Target: the inhibitor I9 domain-containing protein of Wallemia mellicola, or possibly one domain of it: MNAEQHERYIVVFKDSASDAEIKNYAQEVESGGGKIVHHYNPDGIMKSFAGHIPQNVYTSLSAQSGQSPIDFIEKDKEMKIQ

Starting nanobody, numbered sequentially along the chain: QVQLQESGGGLVQAGGSLRLSCVASGRSLYVDPMVWFRQAPGKERKFVAAILLRRTKYAESVKGRFTISRDNAKNTVHLQMNSLKPEDTAVYYCHSEDLFENGDYWGKGTQVTVSS

All structures and outcomes here are computed by prediction rather than measured.

## Position 55

Problem: What does R55I, in the binder's CDR2, do to the starting design?

Solution: Computed binding goes down, so the starting design remains the current lead. Arg55 forms salt bridges with the target's Asp15 and Asp71, hydrogen-bonds to its Phe13 backbone, and lies against Val12, Met46 and Phe72. Isoleucine keeps only Phe72, probably lacking both the reach and the charge this site needs.

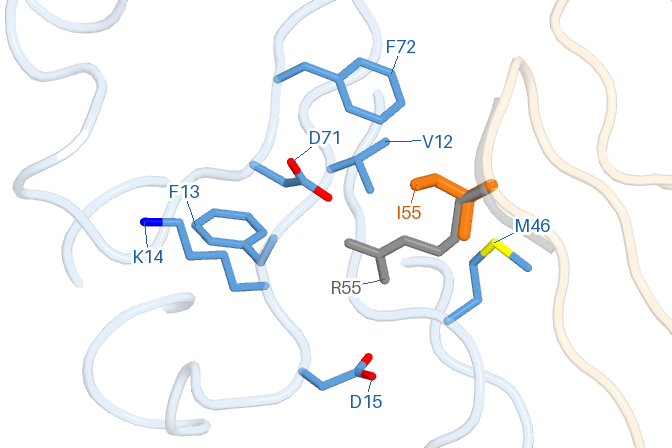
R55I near target Asp15, Asp71 and Phe72, with the old side chain gray, the new one orange and target residues blue. Throughout, dashed lines are the polar contacts of just the one model drawn; the text goes by what most predictions agree on, which may be fewer bonds.

## Positions 99 and 100

Problem: What if CDR3 neighbors trade side chains, through L99F and F100L?

Solution: Computed binding goes down sharply. Phe99 keeps leucine's contacts and adds the target's Ile10. But where Phe100 nestles among target Arg8, Ile10, Val37, Ala50, Gly51 and Asp76, Leu100 reaches only Arg8. The vacated pocket is the likely cause, though neither substitution is tested alone.

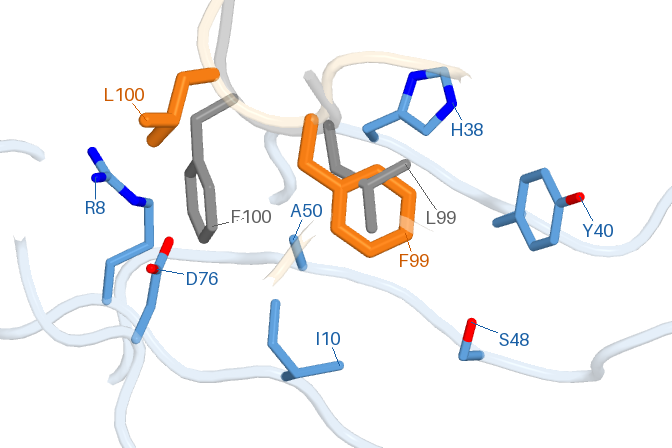
L99F and F100L near target Arg8, Ile10 and Tyr40.

## Positions 33 and 102

Problem: How does P33I in CDR1 fare with N102L in CDR3?

Solution: Computed binding goes down steeply. Ile33 meets the target's Met46 instead of Tyr40, and Leu102 loses a faint contact with target His38. Removing proline may also loosen the loop.

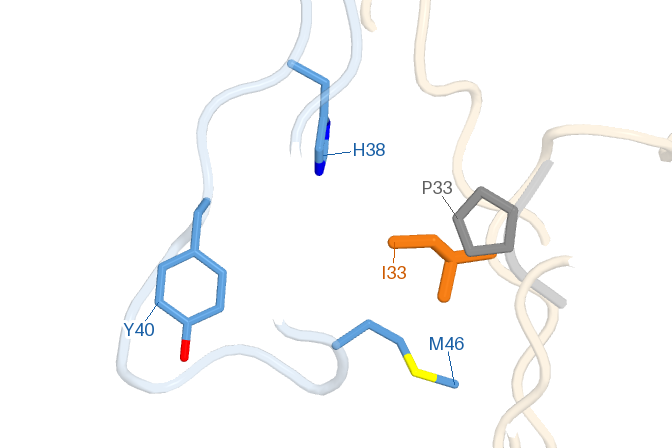
P33I near target Tyr40 and Met46.

## Positions 50 and 100

Problem: What follows from A50M in CDR2 with F100Q in CDR3?

Solution: Computed binding goes down a long way, and the binder can no longer be placed reliably. Polar glutamine may suit the Phe100 pocket poorly, or methionine may crowd the target's Ile45 and Met46, which Ala50 only brushes. Both remain guesses.

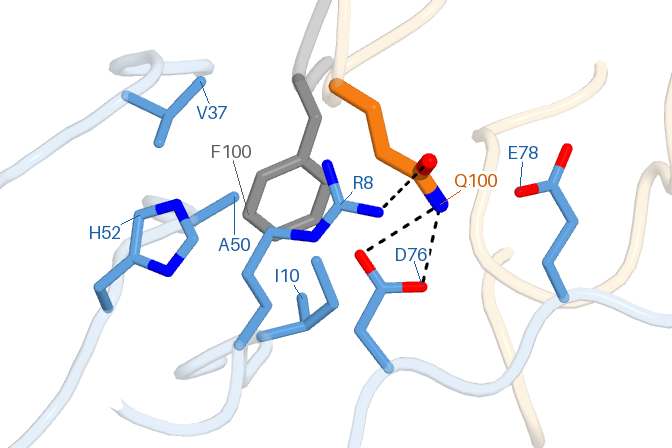
F100Q near target Arg8, Ile10 and Val37.

## Position 32

Problem: Does removing a CDR1 charge with D32N matter?

Solution: Computed binding goes up, and this variant becomes the current lead. Neither residue touches the target consistently, so the effect is presumably indirect. The binder's Glu101 gains a salt bridge to target Arg8, which may outweigh its Leu52 leaving target Ile10.

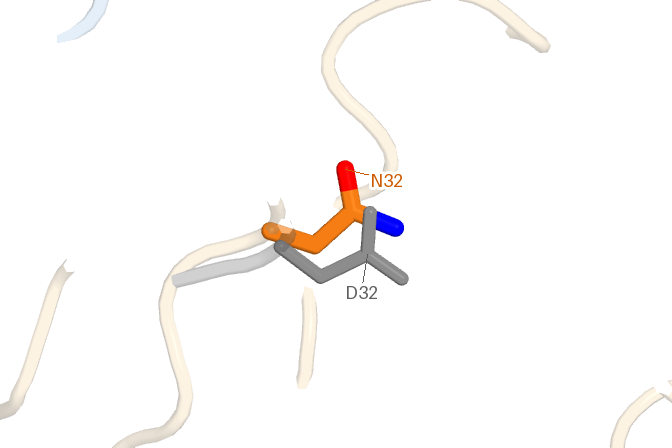
D32N, with no target residue close enough to draw.

## Positions 34 and 55

Problem: What happens with M34V in CDR1 and R55K in CDR2?

Solution: Computed binding goes up, and both substitutions join the current lead. Lysine, long and positive, preserves arginine's contacts, including the salt bridges to target Asp15 and Asp71. Position 34 makes no lasting target contact either way, so the contacts leave the gain unexplained.

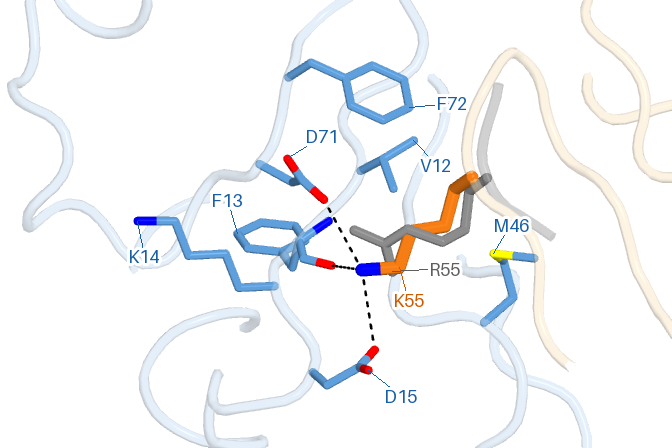
R55K near target Phe13, Asp15 and Asp71.

## Position 102

Problem: What does removing a CDR3 side chain with N102G do?

Solution: Computed binding holds about level, and the current lead keeps Asn102. The target's His38 loses a glancing contact with that residue and some packing against the binder's Glu97; apparently neither matters much.

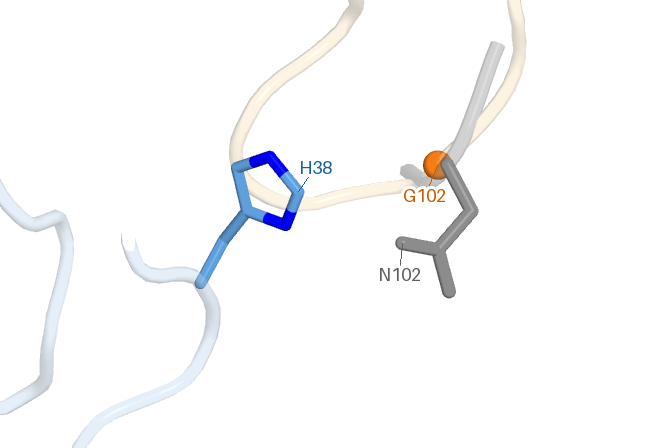
N102G near target His38.

## Positions 53 and 54

Problem: How does CDR2 respond to L53G with R54E?

Solution: Computed binding goes down heavily. Leu53 covers the target's Ile10, Phe72 and Glu74, and Arg54 also leans on Phe72; their replacements merely graze that ring. Lost hydrophobic cover could be responsible, as could a new negative charge near an acidic surface.

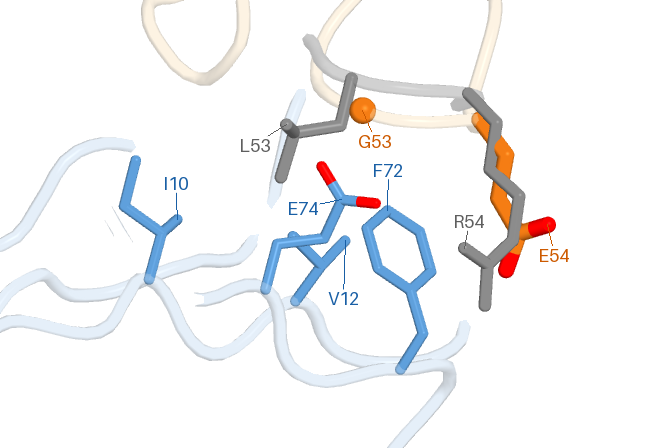
L53G and R54E near target Ile10, Phe72 and Glu74.

## Positions 28 and 51

Problem: What comes of S28D in CDR1 with I51Y in CDR2?

Solution: Computed binding goes down. Asp28 newly skims the target's Met79, while Tyr51, like isoleucine, scarcely meets target Met46. The binder's Arg54 even gains a salt bridge to target Glu74, so the contacts do not account for the decline.

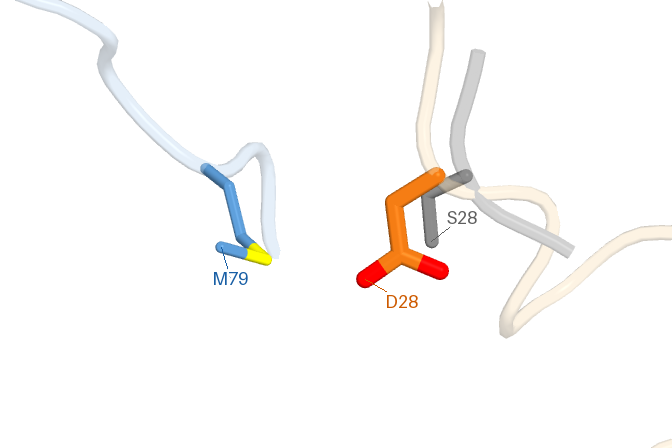
S28D near target Met79.

## Positions 57 and 100

Problem: What do larger aromatics bring, with K57Y in CDR2 and F100W in CDR3?

Solution: Computed binding goes down markedly. Trp100 gains target His52 and a hydrogen bond to Asp76, but loses Ile10. Tyr57 rests on target Met46, giving up lysine's salt bridge to Asp15 and hydrogen bond to the Ile45 backbone. The binder's Lys55 also loses its backbone hydrogen bond, suggesting that CDR2 is displaced; either substitution could contribute.

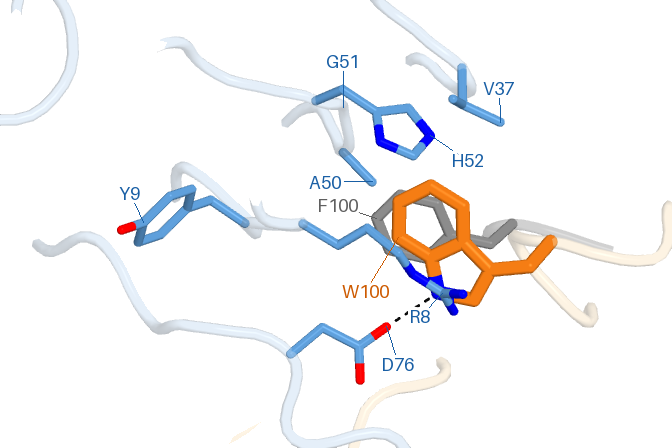
F100W near target Arg8, His52 and Asp76.

## Position 99

Problem: What is the effect of L99V alone, in CDR3?

Solution: Computed binding goes down sharply. In the current lead, Leu99 spans the target's Ile10, His38, Tyr40 and Ala50. Valine is also hydrophobic but shorter and branched near the backbone, and it misses Ile10 and Tyr40. Shape seems to matter here.

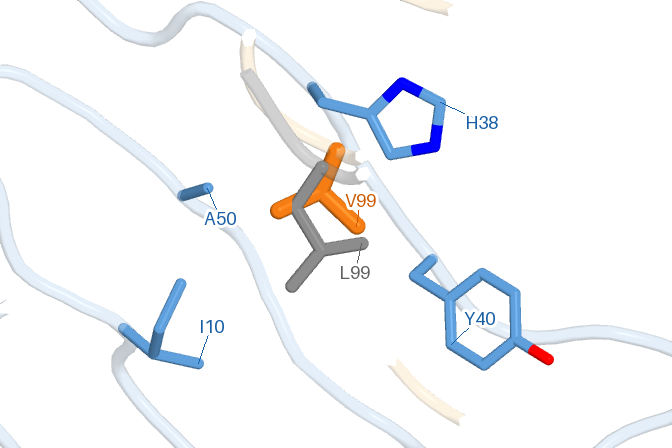
L99V near target Ile10, His38, Tyr40 and Ala50.

## Positions 99 and 101

Problem: How does L99S fare with E101V, both in CDR3?

Solution: Computed binding goes down. Ser99 only brushes the patch that leucine covers, and Val101 cannot keep glutamate's salt bridge to target Arg8. Both losses plausibly hurt, but the contacts do not explain why the drop is milder than with L99V.

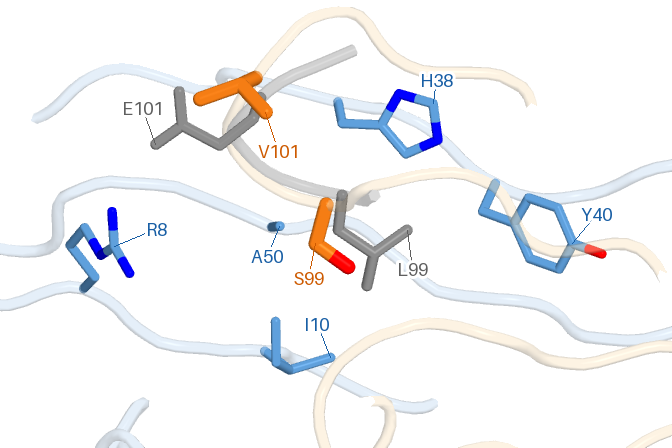
L99S and E101V near target Arg8, Ile10 and Tyr40.

## Positions 33 and 97

Problem: What if P33I is paired with E97S in CDR3?

Solution: Computed binding goes down. This time Ile33 touches both Tyr40 and Met46 of the target. However, Ser97 loses glutamate's hydrogen bond to target His38, and the binder's Leu99 slips off Tyr40. Both variants carrying P33I fall, which casts suspicion on it without isolating it.

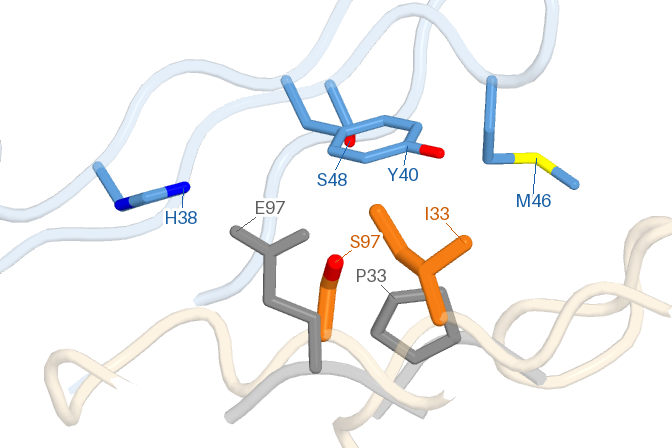
P33I and E97S near target His38, Tyr40 and Met46.

## Positions 30 and 54

Problem: What results from the conservative pair Y30F in CDR1 and R54K in CDR2?

Solution: Computed binding is essentially unchanged, and the current lead stands. Lacking tyrosine's hydroxyl, Phe30 loses the hydrogen bond to target Glu74, while Lys54 rests on target Phe72 as arginine does. That hydrogen bond appears dispensable.

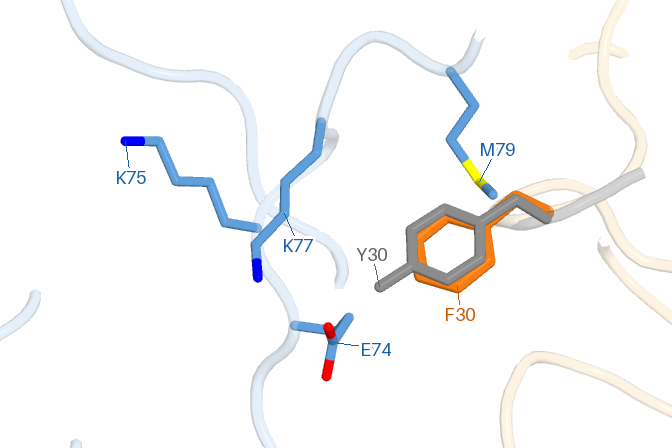
Y30F near target Glu74 and Lys75.

## Positions 30 and 99

Problem: What do Y30R in CDR1 and L99M in CDR3 do together?

Solution: Computed binding goes up, making this variant the current lead. Arg30 replaces tyrosine's hydrogen bond with salt bridges to the target's Glu74 and Asp76 and a hydrogen bond to its Lys77 backbone. Flexible Met99 keeps target Ile10, Tyr40 and Ala50, exchanging His38 for Phe49. Charge pairing and hydrophobic fit may both help, but the credit cannot be divided.

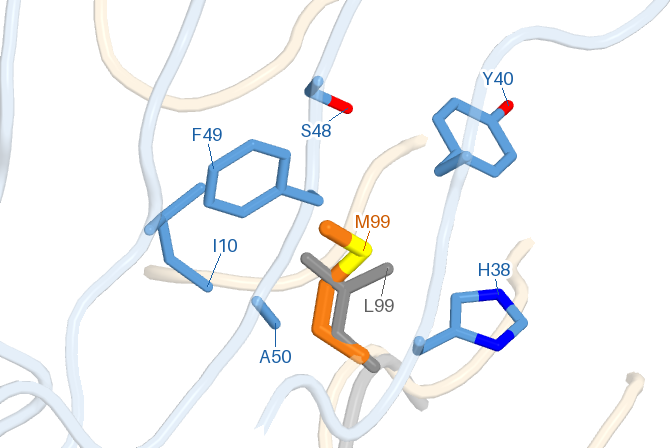
L99M near target Ile10, Tyr40, Phe49 and Ala50.

## Position 52

Problem: What happens when L52N makes a CDR2 side chain polar?

Solution: Computed binding goes down steeply. Leu52 lies against the target's Val12 and Met46. Asparagine keeps Met46 and hydrogen-bonds to target Ser48, but loses Val12. The new bond probably cannot repay the cost of placing an amide against a hydrophobic patch.

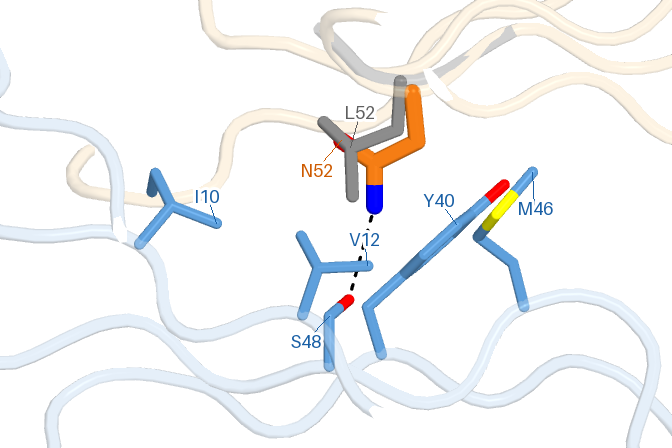
L52N near target Val12, Met46 and Ser48.

## What the target wants

The best design carries Y30R, D32N, M34V, R55K and L99M. Its computed binding is far above the starting design's, and its interface is predicted with confidence.

Its sequence: QVQLQESGGGLVQAGGSLRLSCVASGRSLRVNPVVWFRQAPGKERKFVAAILLRKTKYAESVKGRFTISRDNAKNTVHLQMNSLKPEDTAVYYCHSEDMFENGDYWGKGTQVTVSS

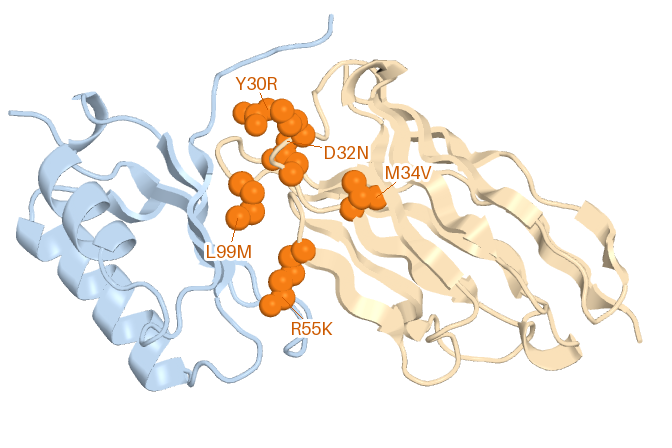
The final complex, with the target pale blue, the binder pale orange and side chains changed from the start as orange spheres.

The predictions favor hydrophobic binder side chains over the target's strands: Leu52 against Val12 and Met46, Leu53 against Ile10 and Phe72, leucine or methionine at 99 reaching Ile10 and Tyr40, and Phe100 in the pocket by Val37 and Ala50.

Around this core they favor long, positive side chains facing the target's acids: Arg30 by Glu74 and Asp76, lysine or arginine at 55 by Asp15 and Asp71, and Lys57 by Asp15. Binder Pro33, Glu97 and Glu101 look worth keeping, though each is changed only in paired variants. Neutral asparagine is preferred to aspartate at 32, and position 102 tolerates glycine.

The predictions argue against shortening the hydrophobic side chains, making them polar, or removing the charge at 55. An extra hydrogen bond is not expected to make up for lost packing.